The starting design is a nanobody that lies across several helices of the bacterial protein TnpV, touching them with all three CDR loops and part of its framework.

Target sequence: MNQYGRFAEQSWQTLAPARYAALEDPNHFFSTLGQEAQTRVVWLAEQMQGPDPTGETYWEKVGRLNAIRMQSEEIVRAEMLTPEPETTEEEDDENAGFDPQTSSILQLLMETHHAIHDKTGLIEDQ

Starting nanobody: QVQLVESGGGVVQPGRSLRLSCAASGSISSIRTMGWYRQAPGKQRELVASINKNPDLTNYADSVKGRFTISRDNSKNTMYLQMNSLKPEDTAVYYCYAFNRALISKSGIEFSDYWGQGTQVTVSS

This is the structural model for those sequences.
């Protein structure tokens, strides 16, 4: 299991414990997901690299490629490896809205939130 | 199925602005990640910007940081790219993109990507 699979497993244990407990083969599930994430990290880095700047030194190139990899990993952790949080205080989808606060663990871990939200919801980025 | 329709492209002079829109329709309830890619003639397609919901995250290519802003209006299922201080090197076809994650069962997740048809942006005197 690679670093991406380990991240995903920890994220599921924290954010989606019921779905984690229901998995038939967690080791296979997260090993497969980690391999898919590795492939996507490489692909995204290629979409960001572009041609080398003129006069770039060896150490400048190492720094630039490391920054691109870190950015690609951040995108992949958000899009593939972080499950939607389970709502433990309420069982119905009518909790709608995102409740504003998902679990505090999610907020500490990802600094995010949303509440489901959706149409009732808030438009965050606009 | 998901359909993505871009609008807002055109021809402008350097230094001017454009705003691209991408309207998503169809089976869109599970789309959490959207973004813009661009491809100039003879070059590889490159990521311009992406936006993810839950967790909230935006990313930009270095060449557009500080000039372009991506945003998303979830009530209208529309994503925008505000492009300020346009340069000739921004000339390209811009493609709207969505990356979907669907839980198939307790044993798998399906990932799918969707692409718009593209809108031309030309920055020239």
């Amino acid at each position: 299991m690679n670093q991406y699979g380990r991240f995903a497993e920890q994220s599921w244990q924290t954010l989606a414990p019921a779905r984690y407990a229901a998995l038939e083969d967690p080791n296979h599930f997260f090993s497969t997901l980690g391999q898919e994430a590795q492939t996507r990290v490489v692909w995204l880095a290629e979409q960001m690299q572009g041609p080398d700047p003129t006069g770039e030194t060896y150490w400048e190139k190492v720094g630039r490629l490391n920054a691109i990899r870190m950015q690609s990993e951040e995108i992949v952790r958000a899009e593939m490896l972080t499950p939607e949080p389970e709502t433990t205080e309420e069982e119905d989808d009518e909790n709608a809205g995102f409740d504003p606060q998902t679990s505090s663990i999610l907020q500490l871990l990802m600094e995010t939130h949303h509440a489901i939200h959706d149409k009732t919801g808030l438009i965050e980025d606009q | 199925q998901v359909q993505l329709v871009e609008s807002g492209g055109g021809v402008v002079q350097p230094g001017r602005s454009l705003r691209l829109s991408c309207a998503a329709s169809g089976s869109i309830s599970s789309i959490r990640t959207m973004g813009w890619y661009r491809q100039a003639p003879g070059k590889q397609r490159e990521l311009v910007a992406s936006i993810n919901k839950n967790p909230d995250l935006t990313n930009y290519a270095d060449s557009v940081k500080g000039r372009f802003t991506i945003s998303r209006d979830n009530s209208k299922n529309t994503m925008y790219l505000q492009m300020n201080s346009l340069k000739p090197e921004d000339t390209a076809v811009y493609y709207c993109y969505a990356f979907n994650r669907a839980l198939i069962s307790k044993s798998g997740i399906e990932f799918s990507d969707y692409w718009g048809q593209g809108t031309q942006v030309t920055v020239s005197s």

Binder F99, I109 and F111 in CDR3 cover a largely nonpolar surface that includes target F29, L33 and M80. CDR1 and CDR2 follow target Q71 to T82, while framework Y37 and L47 meet target W43, Q47 and M48. Numbering is sequential along each chain, and all substitutions are in the binder. Structures and binding outcomes alike are computed, not measured.

## Trial 1

Q: Binder P55 touches target A78 and T82, N59 hydrogen-bonds to target Q71, and F111 rests on target L33 and M80. What do P55->V, N59->P and F111->L do?

A: Predicted binding is greatly reduced from the start, with no reliable pose. Proline cannot keep asparagine's hydrogen bond and may distort the strand.

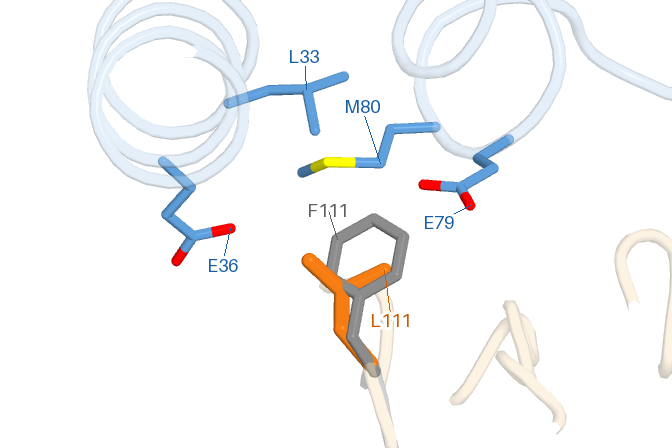
F111->L near target L33 and M80, with the old side chain gray, the new orange and target residues blue. These views use one predicted model apiece and draw its polar contacts as dashes; the text counts only contacts that most of the models share.

## Trial 2

Q: Binder T33 contacts target E79, L57 meets target E74, and F99 lies against target R40, E79 and M80. How do T33->V, L57->F and F99->Y fare?

A: They sharply reduce predicted binding and leave the pose uncertain. The larger side chains may crowd the interface.

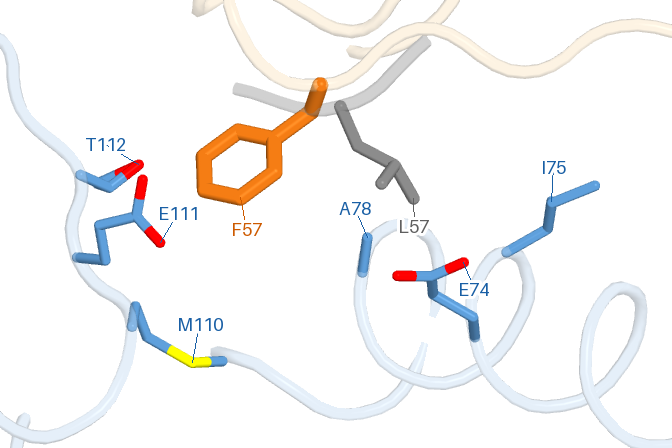
L57->F, overlaid on the earlier pose, near target E74, I75 and A78.

## Trial 3

Q: What about I51->W, N54->I and Y97->T? Binder I51 has no steady contact, N54 grazes target E84 and L106, and Y97 hydrogen-bonds to target R40.

A: Predicted binding is much reduced, and no clear pose emerges. Threonine is probably too short to reach target R40, and tryptophan may strain the nanobody's fold.

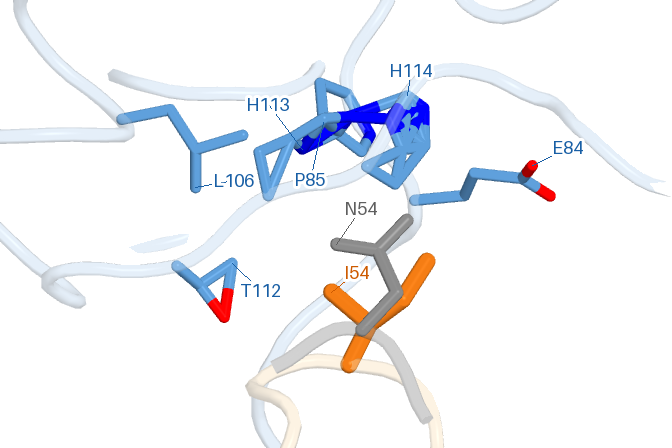
N54->I, overlaid on the earlier pose, near target E84 and L106.

## Trial 4

Q: Binder K106 brushes target A22 to E24, G108 brushes target F29, and F111 covers target L33 and M80. What follows K106->S, G108->S and F111->A?

A: Predicted binding is reduced. Both serines make only glancing contact, the pose shifts, and binder R101 loses its hydrogen bond to target T82. A111 has no steady contact, so lost nonpolar packing is a likely cause.

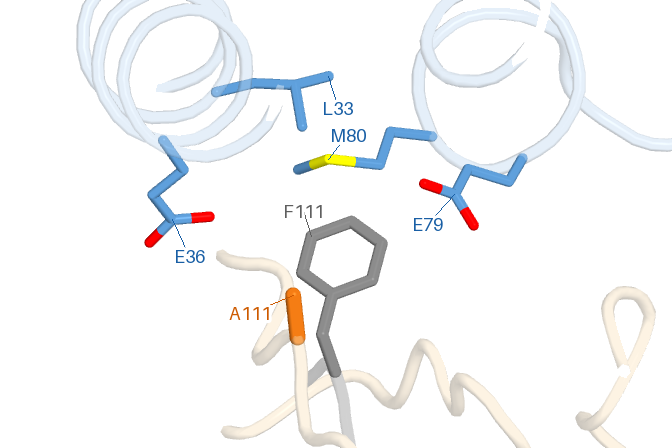
F111->A near target L33, E36 and M80.

## Trial 5

Q: Binder I28 and A102 lack steady contacts, and S107 only skims target F29. What comes of I28->T, A102->R and S107->D?

A: Predicted binding is improved, and all three substitutions enter the running best. In a shifted pose, D107 lies against target L23 and E24 and hydrogen-bonds to the backbone of target E24 and D25. Backbone amides suit a carboxylate, which may outweigh repulsion from E24. Binder R32 and T33 also gain hydrogen bonds. T28 and R102 still lack steady contacts, making D107 the likeliest contributor, though it is not tested alone.

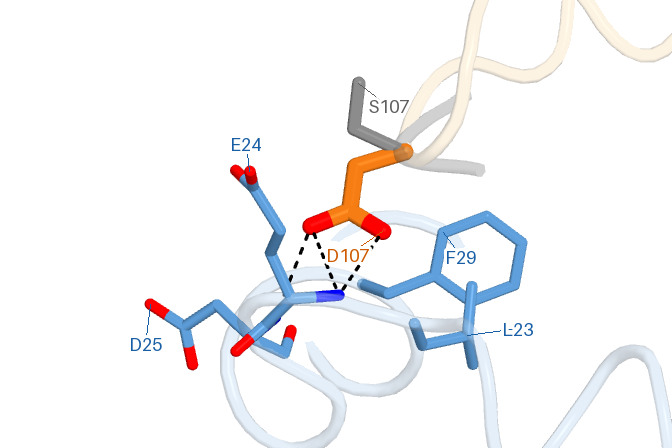
S107->D near target L23, E24 and D25.

## Trial 6

Q: Binder N52 touches target A78, L57 now meets target E74 and I75, and F111 spans target L33, E36 and M80. What do N52->M, L57->H and F111->N bring?

A: Against the new running best, predicted binding is greatly reduced, with no dependable pose. Polar replacements for L57 and F111 may suit their partly nonpolar surroundings poorly.

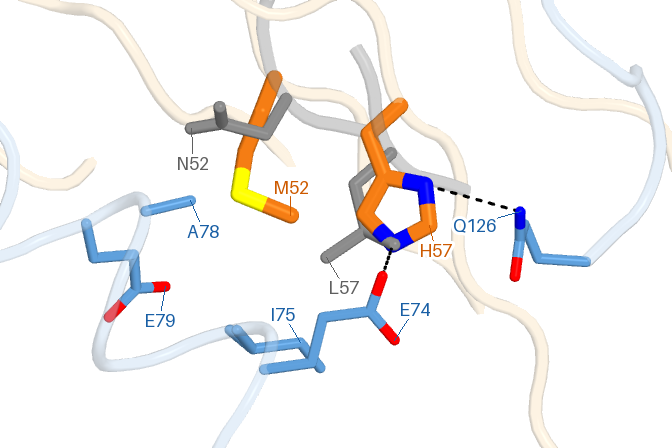
L57->H and N52->M near target E74, I75 and A78.

## Trial 7

Q: How do R32->T, D107->N and F111->L fare? Binder R32 hydrogen-bonds to the target backbone at A78 and T82, D107 does so at E24 and D25, and F111 covers target L33, E36 and M80.

A: They reduce predicted binding. The pose shifts, T32 bonds to the backbone of target E79, and N107 bonds to target E24 but loses both backbone bonds. L111 misses target L33. These losses may outweigh a new salt bridge from binder D113 to target R40.

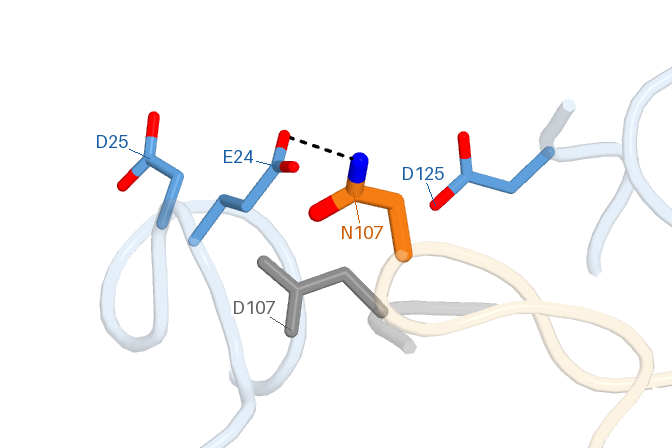
D107->N near target E24 and D25, with the old binder overlaid on the new pose.

## Trial 8

Q: Binder L103 contacts target W12, I109 contacts target F29 and L33, and F111 also rests on L33. What happens with L103->Q, I109->Q and F111->I?

A: Predicted binding is strongly reduced. Q103 and I111 merely graze the target, and Q109 keeps only target F29. Polar glutamines and a smaller, branched isoleucine probably cover this hydrophobic surface less well.

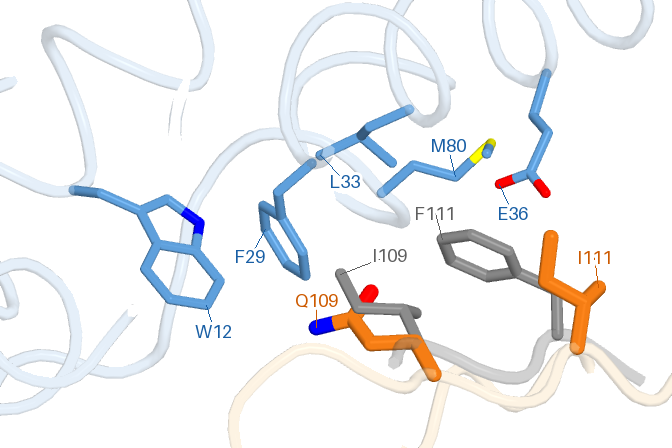
I109->Q and F111->I near target F29, L33 and M80.

## Trial 9

Q: What about P55->G, F99->I and G108->Y? Binder P55 meets target A78 and T82, F99 meets target R40, E79 and M80, and G108 skims target F29.

A: The result is much reduced predicted binding and no reliable pose. Glycine may loosen CDR2, and isoleucine may not fill the ring's space.

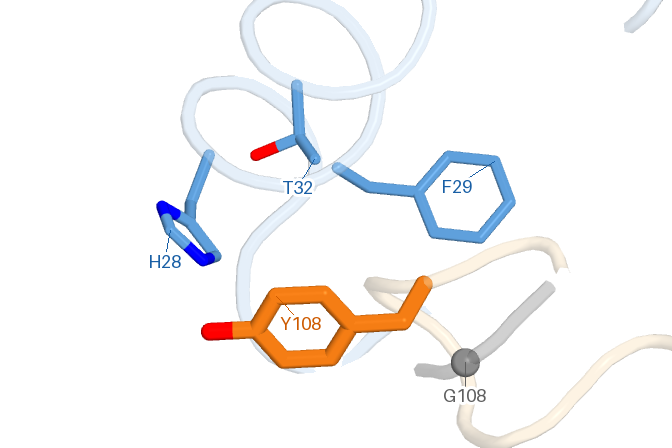
G108->Y, overlaid on the earlier pose, near target H28, F29 and T32.

## Trial 10

Q: Binder R32 bonds to target A78 and T82, G108 brushes target F29, and F111 covers target L33 and M80. What follows R32->T, G108->S and F111->R?

A: Predicted binding is greatly reduced, and the pose is unresolved. The first two substitutions appear in milder losses, which casts suspicion on charged arginine at a largely nonpolar site.

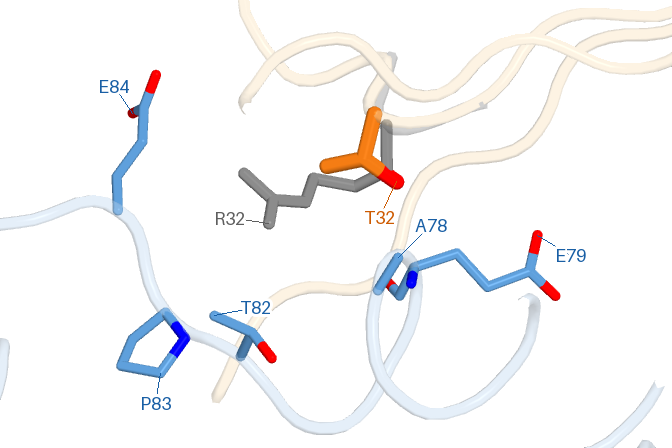
R32->T, overlaid on the earlier pose, near target A78, E79 and T82.

## Trial 11

Q: Binder R32 and D107 hydrogen-bond to the target backbone, and L57 touches target E74 and I75. What do R32->Q, L57->I and D107->E do?

A: Predicted binding is essentially unchanged, so the running best stays. Q32, I57 and E107 still touch target E79, E74 and E24, respectively, but the backbone bonds from positions 32 and 107 are gone. The contacts do not explain why this costs so little.

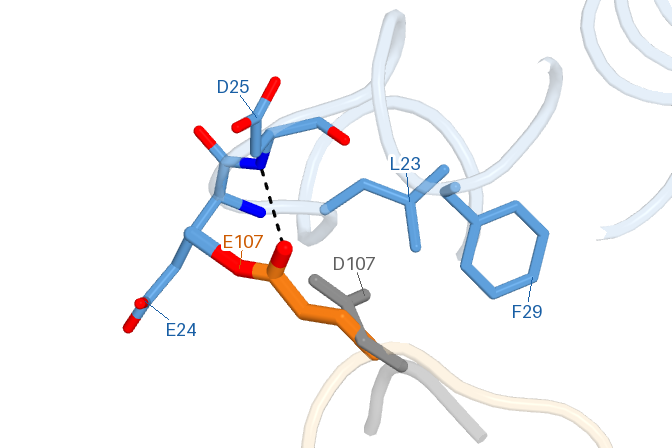
D107->E near target L23, E24 and D25.

## Trial 12

Q: Binder T33 hydrogen-bonds to target E79, while F99 and F111 share target M80. How do T33->G, F99->I and F111->Y fare?

A: They sharply reduce predicted binding, leaving no trustworthy pose. Glycine removes the bonding hydroxyl, and changing both rings may spoil the fit around target M80.

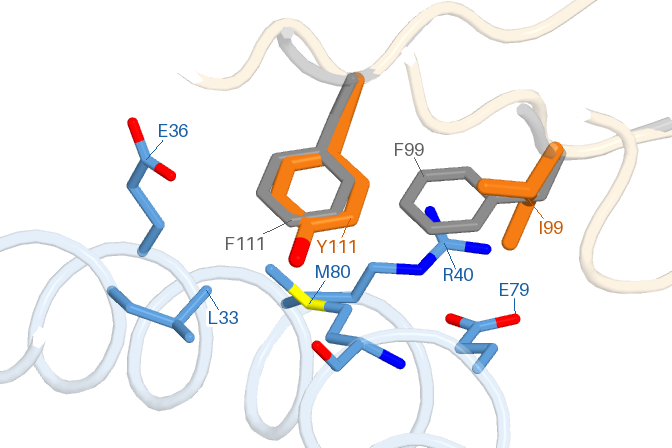
F111->Y and F99->I, overlaid on the earlier pose, near target L33, R40 and M80.

## Trial 13

Q: What comes of T33->I, L57->N and L103->A? Binder T33 bonds to target E79, L57 meets target E74 and I75, and L103 meets target W12.

A: Predicted binding is heavily reduced, without a clear pose. Losing a hydroxyl and two leucines probably costs both hydrogen bonding and packing.

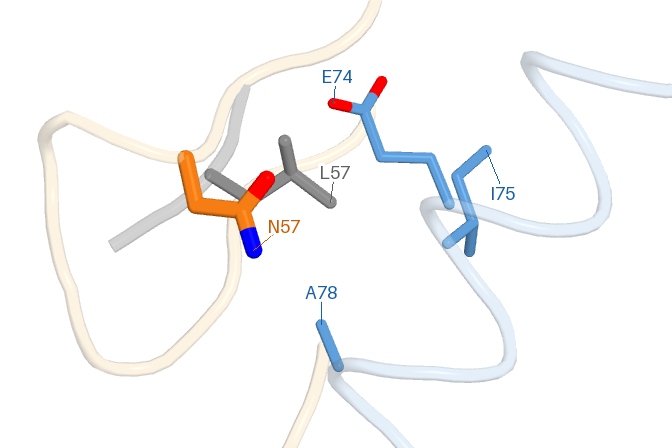
L57->N, overlaid on the earlier pose, near target E74, I75 and A78.

## Trial 14

Q: Binder R32 bonds to target A78 and T82, N59 bonds to target Q71, and F99 lies against target R40, E79 and M80. What about R32->K, N59->L and F99->D?

A: Predicted binding is greatly reduced, and placement is uncertain. Aspartate removes the ring and may repel target E79, despite the positive R40 nearby.

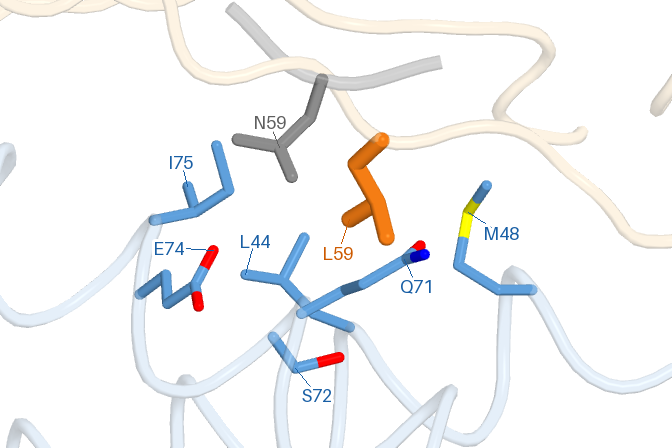
N59->L near target M48, Q71 and I75.

## Trial 15

Q: Binder Y97 hydrogen-bonds to target R40, R101 to the target backbone at M80 and T82, and D107 to that at E24 and D25. What follows Y97->F, R101->E and D107->K?

A: Together they strongly reduce predicted binding, and no dependable pose remains. Removing the hydroxyl and reversing two charges could disrupt all three sites.

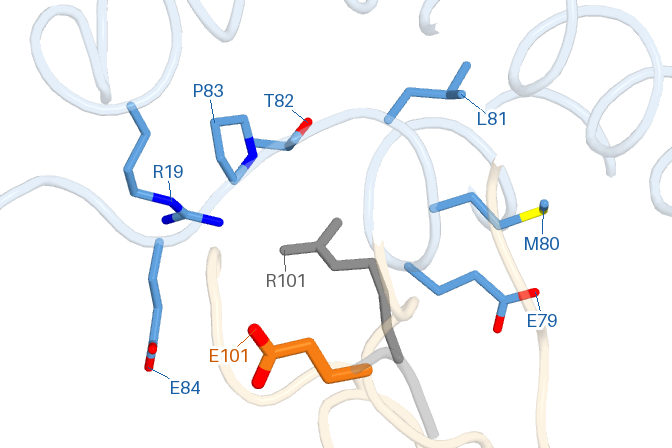
R101->E, overlaid on the earlier pose, near target M80 and T82.

## Trial 16

Q: Binder T33 bonds to target E79, I104 has no steady contact, and K106 grazes target E24. What do T33->S, I104->Y and K106->P bring?

A: They improve predicted binding and all join the running best. S33 keeps the hydrogen bond and nestles against target E79, P106 meets target A22, and Y104 has no steady contact. Binder Y97 gains contact with target W43, while N59 and Y60 lose their bonds to target Q71. Proline may steady CDR3, but no substitution can be credited alone.

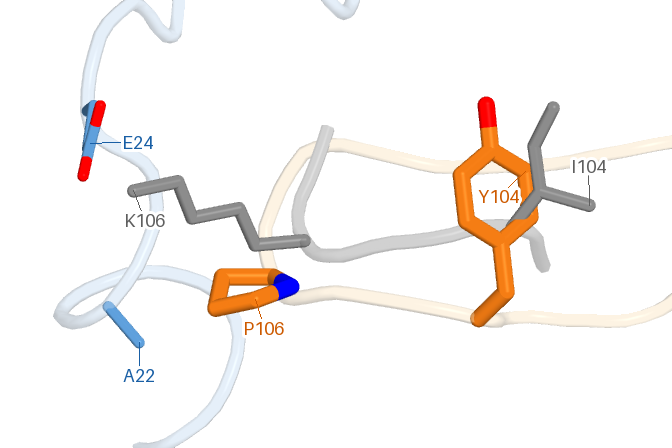
K106->P and I104->Y with target A22 and E24.

## Trial 17

Q: Binder T28 lacks steady contact, while F99 and F111 together cover target L33, E36, R40, E79 and M80. What happens with T28->R, F99->D and F111->W?

A: Predicted binding is much reduced, with no reliable pose. A charge and a bulkier ring may both fit poorly around target M80.

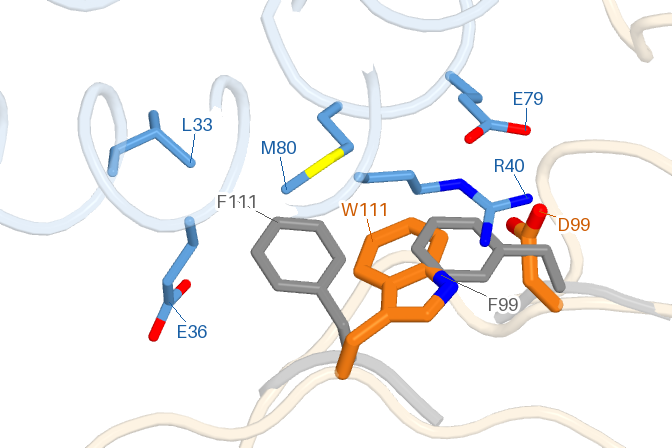
F111->W and F99->D, overlaid on the earlier pose, near target L33, R40 and M80.

## The final design

The overall best comes from trial 16. It carries I28->T, T33->S, A102->R, I104->Y, K106->P and S107->D, with a confidently modelled interface and greatly improved predicted binding over the start.

Final sequence: QVQLVESGGGVVQPGRSLRLSCAASGSTSSIRSMGWYRQAPGKQRELVASINKNPDLTNYADSVKGRFTISRDNSKNTMYLQMNSLKPEDTAVYYCYAFNRRLYSPDGIEFSDYWGQGTQVTVSS

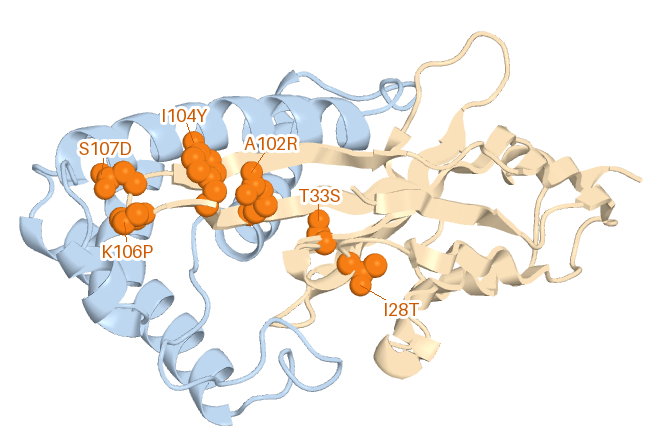
The final complex, with the target pale blue, the binder pale orange and side chains changed from the start as orange spheres.

The predictions favor phenylalanine at binder positions 99 and 111, around target M80. Every trial replacing either, even with another aromatic, reduces predicted binding, though other substitutions always come along. They also favor nonpolar L103 and I109, the hydroxyl of Y97 toward target R40, and R101 bonding to the target backbone. Framework Y37 and L47 remain in contact but are untested.

At binder position 33, a small hydroxyl-bearing side chain appears to suit target E79. Proline at 106 and aspartate at 107 fit along target A22 to D25, though glutamate at 107 seems tolerated, as do glutamine at 32 and isoleucine at 57. Above all, the predictions favor avoiding charged, polar or resized side chains over the target's hydrophobic patch at F29, L33 and M80.